# Designing an antibody Fv against bacterial ribosomal protein uL24

Target sequence: MALHVKKGDTVQIIAGDHKGQSGKVLHVYPDKNMVVVQGQNLVKKHVRPSRRNPQGGRISIEQPIHISKVLPVSPKSSKGTRVRYSQGPDGSKKRVTVDGAEIGTVKKAK

Starting design: VH: QVQLVQSGAEVKKPGASVKVSCKASGYTFTSYKIHWVRQAPGQGLEYMGWIIARNGITNYAQKFQGRVTMTRDTSISTVYMEVRRLRSDDTAVYYCATNRGLIFVWGQGTLVTVSS VL: DIVMTQSPSSLSASVGDRVTITCRASQNLDFLLHWYQHEPGKAPKLLIYAAKYLGGGVTSRFSGSGSGTDFTLTISTLQPEDFATYYCLQYDGLSMTFGGGTKVDIK

In silico complex, binder last:
């Protein structure tokens, strides 16, 4: 399944209250078409101290954003840009922005 | 066109606090983060942290955790940055900044002088 | 946290000189490295965004190159107004990180 974003991409938010902002994709939920973008869609949560989080207190947590609201940033335009896939000579898939910048390789499906 | 206008210069004594304002115009204020950066004389640019205008969530650089408080008033499109327990090495020009895409718009700077 | 190392920290040059400043990041930034010119008491001025693109109204004497972790700012023919401090900057959606700055002084 080839989504237009993957973990580690730098994306720009293209719709909604955060339009124009950018950040790194921390996580992708492909079954829900959601992504978590670093520093974006933050809410405060009150978390009690625990073994995993001994500090506790109020922490800021990125909430998921629907994948339709983000686009990978193109190195050519410096803005969120639609992507397509092209096939390499060895059968691998590559992600290319519509303005022609290669932004990575998608793992080959079986 | 986004514009950030800051409050005027201040002179403070050690141990006091200072509160600098940054008023935004020309965009939807609640959509953005407002960042704060300072430069002490003879020093480089030093990042202080940010506040999200819509919900008031803040993130402070570790050096300033516990001494800095950022707030906002969405009705007048203004954020505030307060430094408490001022020391002479807090003398600096303080800037607010916000971004659309990859490019930041900066306020004009506010000189805060801490002297006895 | 990302660490940005600029070289040199200062240099002396004459009008007409070619000046080269480098910035090295502790992590891969891809192309998302920006260069600012700064004079004390003024707001930082964008010169180069996304490694190589000129900011609005910026003279073509300035150019940028690099990607990943190694970036370069070049001033092709130094002018009197270019004696300032130069910073590389990155923003990852969470915080800004600046290089330590490069002060360009008159020789």
């Amino acid at each position: 399944m080839a989504l237009h974003v993957k973990k580690g991409d730098t994306v720009q938010i293209i719709a909604g209250d955060h339009k124009g902002q950018s950040g790194k994709v921390l996580h992708v939920y492909p079954d829900k078409n959601m992504v978590v973008v670093q520093g974006q869609n933050l809410v405060k949560k009150h978390v009690r101290p625990s073994r995993r989080n001994p500090q506790g207190g109020r922490i800021s947590i990125e909430q998921p954003i629907h994948i339709s609201k983000v686009l990978p940033v193109s190195p050519k335009s410096s803005k969120g840009t639609r992507v397509r896939y092209s096939q390499g000579p060895d059968g691998s898939k590559k992600r290319v922005t519509v303005d022609g910048a290669e932004i990575g390789t998608v793992k080959k499906a079986k | 066109q986004v514009q950030l206008v800051q409050s005027g210069a201040e002179v403070k004594k050690p141990g006091a606090s200072v509160k600098v304002s940054c008023k935004a115009s020309g965009y939807t204020f609640t959509s953005y983060k407002i960042h704060w950066v300072r430069q002490a004389p003879g020093q480089g640019l030093e990042y202080m942290g940010w506040i999200i205008a819509r919900n008031g969530i803040t993130n402070y650089a570790q050096k300033f955790q516990g001494r800095v408080t950022m707030t906002r008033d969405t009705s007048i499109s203004t954020v505030y940055m307060e430094v408490r327990r001022l020391r002479s090495d807090d003398t600096a020009v303080y800037y607010c900044a916000t971004n659309r895409g990859l490019i930041f718009v900066w306020g004009q700077g506010t000189l805060v002088t801490v002297s006895s | 946290d990302i660490v940005m190392t600029q070289s040199p920290s200062s240099l002396s040059a004459s009008v007409g000189d070619r000046v080269t400043i480098t910035c090295r990041a502790s992590q891969n930034l891809d192309f998302l490295l920006h260069w600012y010119q700064h004079e004390p008491g003024k707001a930082p001025k964008l010169l180069i965004y996304a490694a190589k693109y000129l900011g609005g109204g910026v003279t073509s004497r300035f150019s940028g190159s690099g990607s990943g972790t190694d970036f370069t700012l070049t001033i092709s023919t130094l002018q009197p107004e270019d004696f300032a401090t130069y910073y590389c900057l990155q923003y990852d959606g969470l915080s800004m990180t600046f290089g330590g700055g490069t002060k360009v002084d008159i020789k």

The target is uL24, a protein of the large subunit of the bacterial ribosome. The site spans strands and loops, including Thr10, Gln12, Asp17, Lys19 to Lys24, Gln38 to Gln40, Leu42, and a patch formed by Val73, Pro75, Lys76, Ser78 and Ile103.

Binder residues are marked HC for the heavy chain or LC for the light chain, and unmarked residues belong to the target. Numbering runs sequentially along each chain. Every structure and binding effect described here is computed, not measured. Each round applies edits to the working design, the best one so far.

## CDR-H3 and the light-chain loops

Round 1. Given HC L102Q and LC A50H/D92H, the model would expect diminished binding. In the starting design, HC Leu102 rests against Val73 and Ser78, LC Asp92 hydrogen-bonds to Gln38, and LC Ala50 has no stable partner. The variant cannot be placed reliably, so its contacts are unknown, though polar glutamine may be a poor neighbour for Val73.

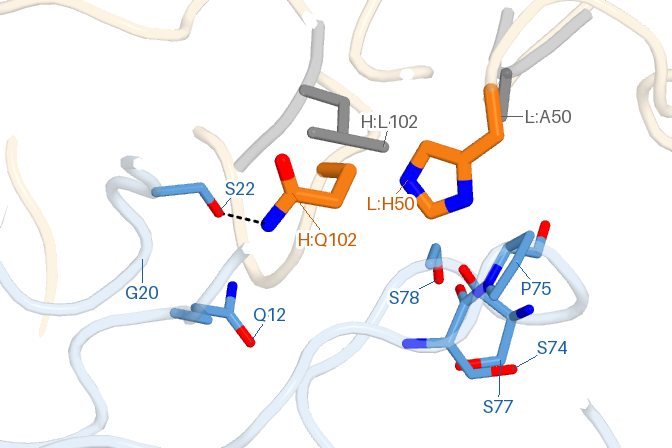
HC L102Q and LC A50H near Gln12, Pro75 and Ser78, with old side chains in gray, new ones in orange and target residues in blue. Here and below, any dashes link polar atoms that lie close in one sampled model; the text goes by what most predictions agree on, which may be fewer bonds.

Round 2. With LC F31V/G93E, the prediction is that the binder may well bind far less avidly. LC Phe31 originally lies on Pro75, while LC Gly93 skims Ser22, Gly23 and Gln38 to Gln40. Again no trustworthy pose emerges. Valine may cover proline less well than a ring does, and glutamate may not fit where glycine sits.

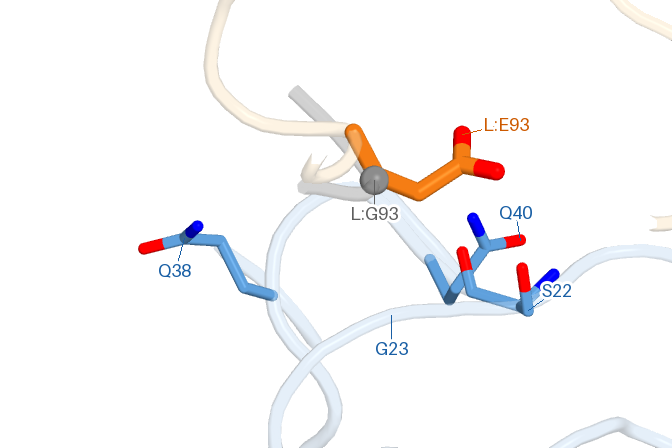
LC G93E laid onto the earlier design's pose, beside Ser22, Gly23, Gln38 and Gln40.

Round 3. The binder bearing HC Y32S and LC Y91H/G93T is predicted to engage the target less tightly than the working design does. Both tyrosines make only glancing contact. LC Thr93 meets Gly23 and hydrogen-bonds to the Gln38 backbone, but its neighbour LC Asp92 loses its hydrogen bonds to Gln38. A side chain here may win contacts at the expense of the surrounding loop.

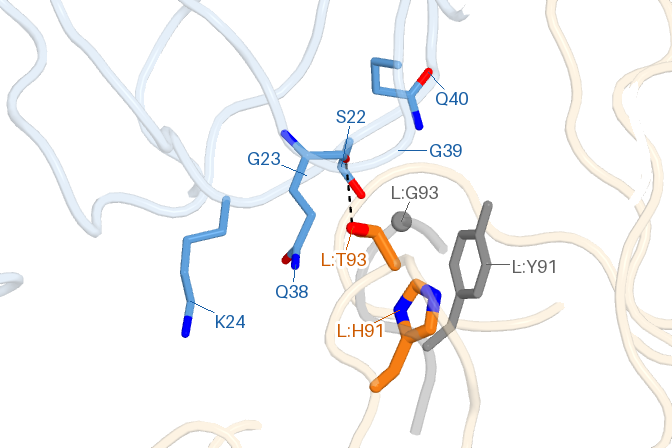
LC Y91H/G93T near Ser22 to Lys24 and Gln38 to Gln40.

Round 4. What HC S31T/G101V with LC D30N does to predicted binding is improve it. In CDR-H3, HC Gly101 makes a backbone hydrogen bond with Gly20, whereas valine nestles against Gln12, Val73 and Ser78. HC Thr31 keeps the backbone bond to Gln21 but lacks serine's bond to Asp17, and LC residue 30 has no stable contact in either form. Elsewhere, LC Phe31 reaches Ile103, and LC Asp92 trades hydrogen bonding to Gln38 for packing. Burying valine's nonpolar surface is a plausible source of the gain, although it is not tested alone. All three edits enter the working design.

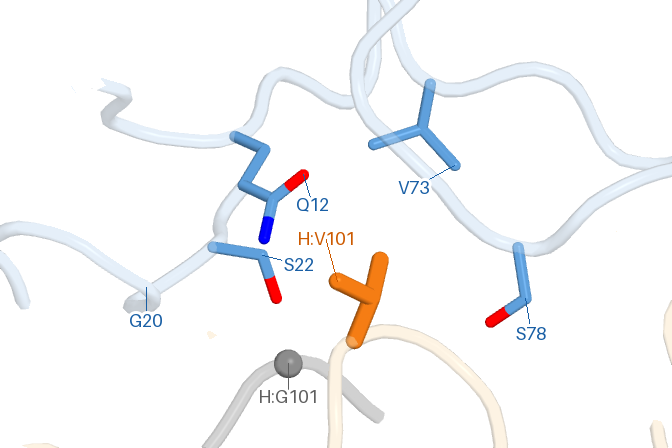
HC G101V among Gln12, Gly20, Val73 and Ser78.

## Around Pro75, Ser78 and Gln38

Round 5. Given HC R54Y and LC F31Y/Y53F, the model would expect weaker binding. HC Arg54 has a salt bridge and a hydrogen bond with Asp17, and tyrosine retains only the packing. LC Tyr31 adds a hydrogen bond to the Val73 backbone, while LC Phe53 keeps Pro75 but lets go of Lys76. The added bond apparently does not cover the combined cost.

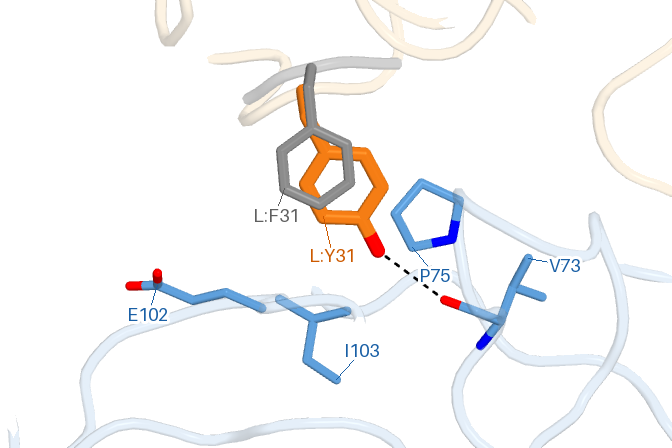
LC F31Y beside Val73, Pro75 and Ile103.

Round 6. With HC Y32Q and LC D92Q, the modelled binder may well bind more avidly. LC Gln92, in CDR-L3, preserves the backbone hydrogen bond that aspartate now makes with Lys24, and shifts its packing from Gln38 to Lys24. A longer, neutral side chain may lie more comfortably along lysine's hydrocarbon stem. HC Gln32 gives up a faint contact with Gln21, and its share of the gain is unknown. Both edits are carried forward.

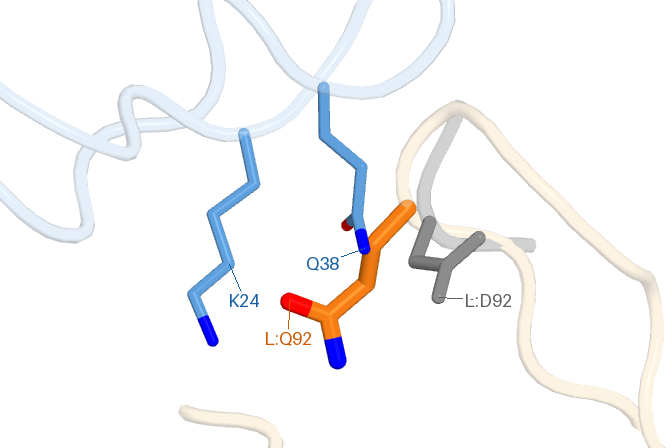
LC D92Q with Lys24 and Gln38.

Round 7. The binder bearing LC F31Y/L32H is computed to engage the target far less tightly than the working design. LC Tyr31 still covers Pro75 and Ile103, and LC His32 replaces leucine's packing against Thr10 with a hydrogen bond. However, the whole binder shifts, and HC Thr31 loses its bond to Gln21, HC Lys33 its bond to Gly39, and HC Trp50 its contact with Leu42. Bulkier, more polar residues in CDR-L1 seem to disturb even the other chain.

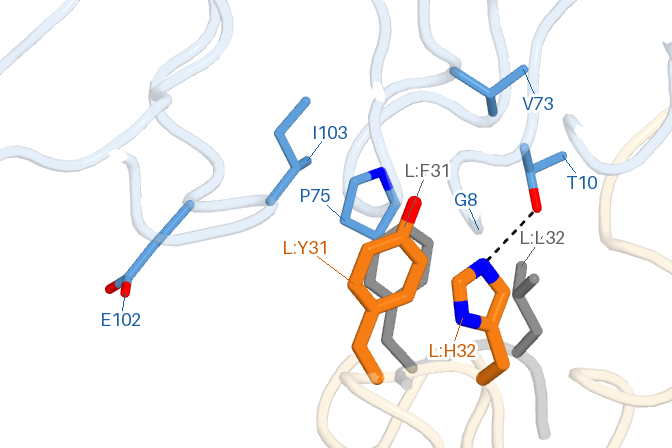
LC F31Y/L32H near Thr10, Val73, Pro75 and Ile103.

Round 8. What HC V101Q with LC F31E does to modelled binding is reduce it. HC Gln101 hydrogen-bonds to Ser78 and reaches Lys79, but abandons Gln12 and Val73. LC Glu31 only grazes Pro75 and leaves Ile103. Both edits withdraw nonpolar contact from the same patch, which probably explains the loss.

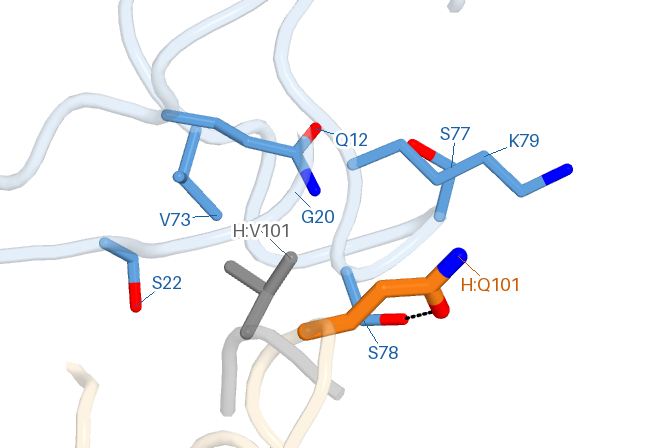
HC V101Q near Gln12, Val73, Ser78 and Lys79.

Round 9. Given HC I103N and LC L94F, the expectation is diminished binding. HC Asn103 loses isoleucine's light touch on Ser78, and next door HC Leu102 loses a backbone hydrogen bond to that serine. LC Phe94 lies against Gln38 just as leucine does. A disturbed CDR-H3 may be responsible, but contacts also form elsewhere, so the cause is unclear.

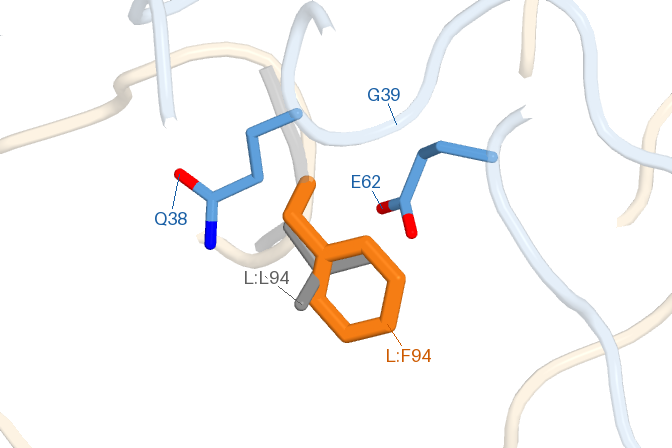
LC L94F with Gln38, Gly39 and Glu62.

## Thr10, Gln21 and the Lys76 edge

Round 10. With HC I52M and LC L32T, the binder may well, by prediction, hold the target more avidly. In the working design HC Ile52, in CDR-H2, hardly reaches Gln21, and the longer, flexible methionine settles against it. LC Thr32 maintains leucine's contact with Thr10, using a smaller side chain that may better match this partly polar neighbour. Either edit could account for the gain, and both are kept.

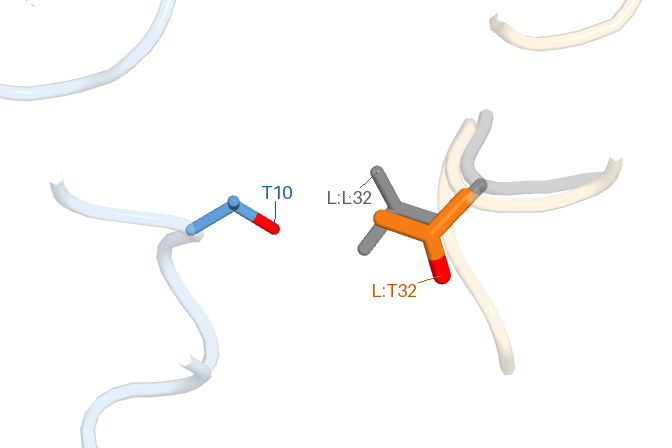
LC L32T beside Thr10.

Round 11. The binder bearing LC Y53K/Y91F is expected to engage the target less tightly than the working design. LC Tyr53 spans Pro75 and Lys76, whereas lysine touches only Lys76, bringing like charges together. LC Phe91 loses a marginal contact with Gln40. Hydrogen bonds from LC Tyr49 to Lys76 and from HC Arg100 to Ser78 also disappear, suggesting a general loosening of this edge.

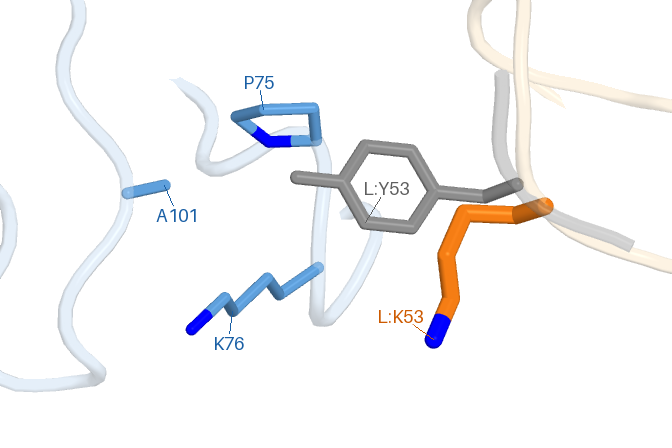
LC Y53K near Pro75, Lys76 and Ala101.

Round 12. What HC N99E with LC G93W does to predicted binding is reduce it sharply. LC Trp93 presses against Thr10, Ser22 and Gly23 and hydrogen-bonds to Ser22. Meanwhile HC Val101 parts from Gln12, LC Thr32 from Thr10, and LC Gln92 loses its backbone bond with Lys24. The large ring may act as a wedge where glycine allows a close approach. HC Glu99, like asparagine, only brushes the target, though its charge could also carry a cost.

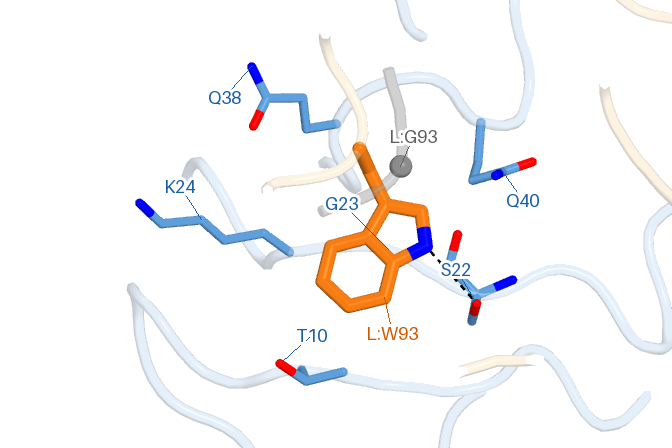
LC G93W among Thr10, Ser22, Gly23 and Lys24.

Round 13. Given LC Y49H/L94F, the model would expect poorer binding. The framework residue LC Tyr49 hydrogen-bonds to the backbone of Lys76, and the shorter histidine bonds to that of Pro75 instead. LC Phe94 keeps leucine's partners, Gln38 and Gly39. HC Lys33, HC Trp50 and HC Leu102 lose interactions with Gly39, Leu42 and Ser78 respectively, so the penalty may be indirect.

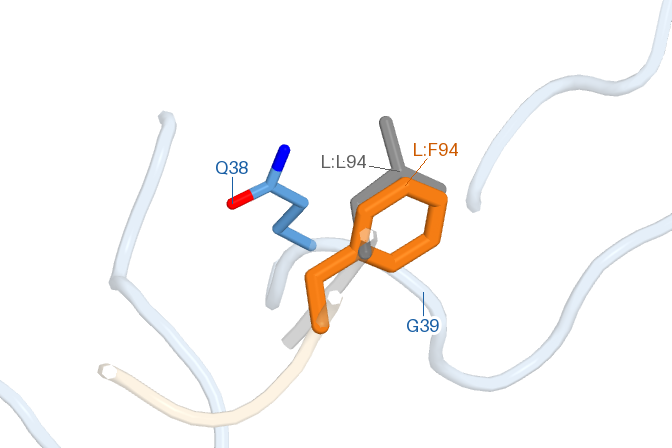
LC L94F beside Gln38 and Gly39.

Round 14. With LC F31G/Y49T, the calculation suggests that the binder may well bind less avidly. LC Gly31 has no side chain to cover Pro75 and Ile103, and LC Thr49 loses the bond to Lys76, merely skirting Pro75. New hydrogen bonds elsewhere, to Ser22 and Gly8, apparently cannot make up for the missing rings.

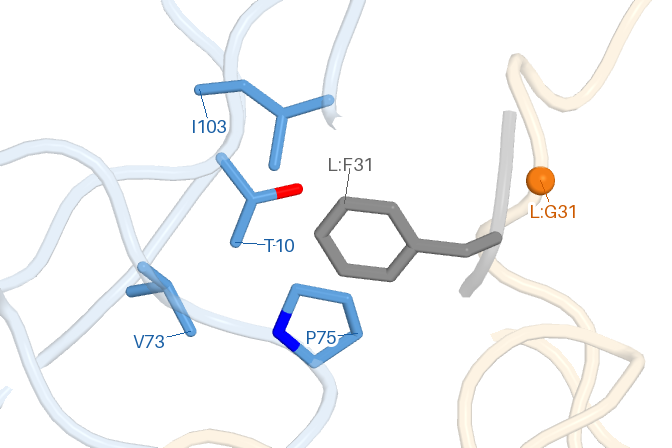
LC F31G near Thr10, Val73, Pro75 and Ile103.

Round 15. The binder bearing LC F31P/T32I/Y53D is predicted to engage the target far less tightly than the working design. The edits remove the LC Phe31 and LC Tyr53 rings from Pro75 and alter the residue facing Thr10. There is no dependable structure from which to read new contacts. Lost aromatic packing is a reasonable guess, and proline may also distort CDR-L1.

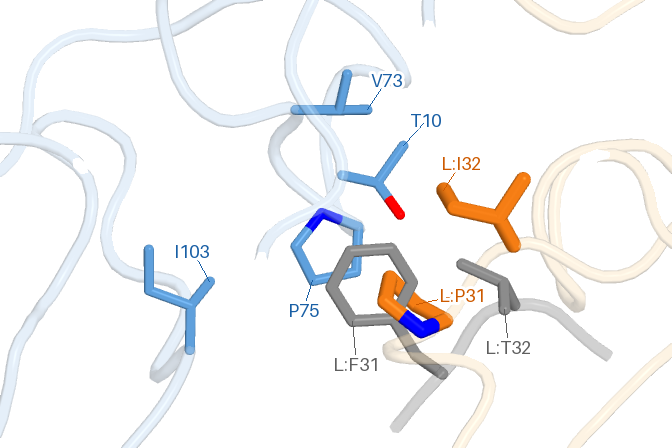
LC F31P/T32I with Thr10, Val73, Pro75 and Ile103.

## CDR-H2 and Asp17

Round 16. What the HC R54V/T58G variant does to computed binding is essentially nothing, so the working design stands. HC Val54 still touches Asp17, without arginine's hydrogen bond to its backbone. HC residue 58 stays at the fringe of Lys44. The lost bond seems dispensable in this setting.

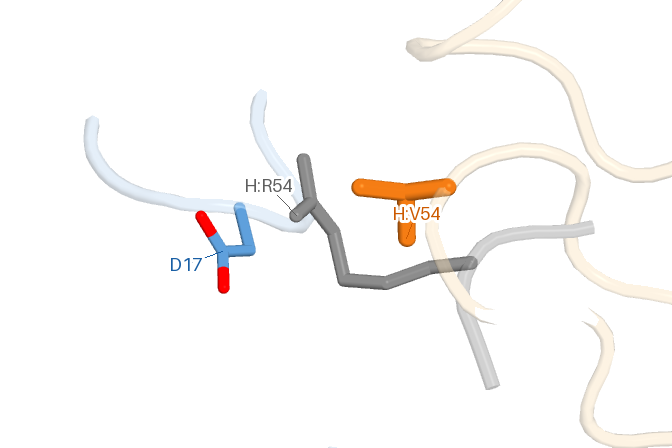
HC R54V beside Asp17.

Round 17. Given HC N55R/T58F/I103Y, the model would expect binding that is about unaltered. HC Arg55 forms a salt bridge with Asp17 where asparagine has no lasting contact. HC Tyr103 leans more fully on Ser78, and HC Phe58 remains marginal to Lys44. Such additions may barely repay the cost of displacing water and ordering side chains. These edits are not retained.

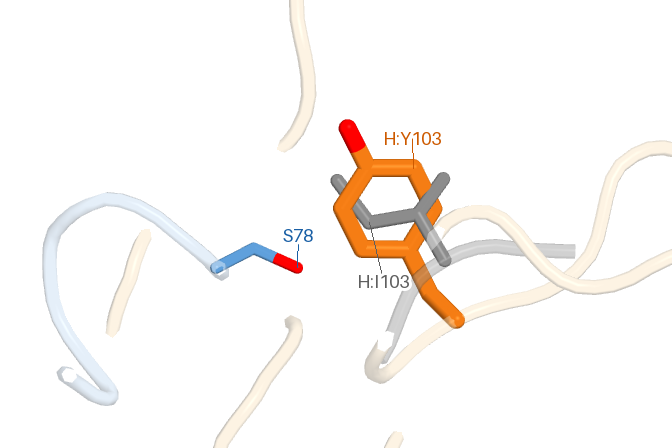
HC I103Y beside Ser78.

## The whole interface

The best design overall comes from round 10 and carries HC S31T/Y32Q/I52M/G101V and LC D30N/L32T/D92Q. Its predicted binding is far better than that of the starting design, and its interface is modelled with confidence.

Final design: VH: QVQLVQSGAEVKKPGASVKVSCKASGYTFTTQKIHWVRQAPGQGLEYMGWIMARNGITNYAQKFQGRVTMTRDTSISTVYMEVRRLRSDDTAVYYCATNRVLIFVWGQGTLVTVSS VL: DIVMTQSPSSLSASVGDRVTITCRASQNLNFTLHWYQHEPGKAPKLLIYAAKYLGGGVTSRFSGSGSGTDFTLTISTLQPEDFATYYCLQYQGLSMTFGGGTKVDIK

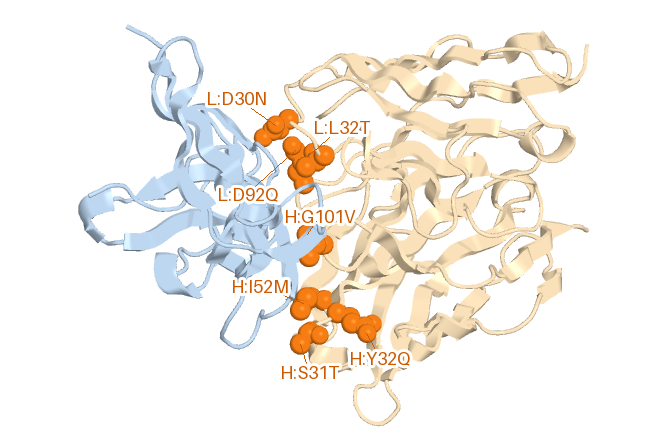
The final complex, with the target in pale blue, the binder in pale orange and side chains that differ from the start as orange spheres.

Because edits always arrive in groups, preferences at single positions are inferences. The predictions most consistently favor nonpolar cover over Val73, Pro75 and Ile103: valine and leucine at HC 101 and 102, phenylalanine at LC 31, and tyrosine at LC 53, with LC Tyr49 bonding to the adjacent Lys76 backbone. They also favor a small threonine at LC 32 against Thr10, a neutral glutamine at LC 92 along Lys24, and a flexible methionine at HC 52 against Gln21. HC Thr31, HC Lys33 and HC Trp50 complete the interface at Gln21, Gly39 and Leu42, while HC 54, 55 and 58 appear more tolerant of change.

The predictions disfavor polar replacements at HC 101 to 103, any tested substitute for LC Phe31, a ring in place of LC Leu94, and added bulk at LC Gly93. Above all, they favor edits that fit within the existing pose, since a new hydrogen bond often comes with the loss of established contacts elsewhere.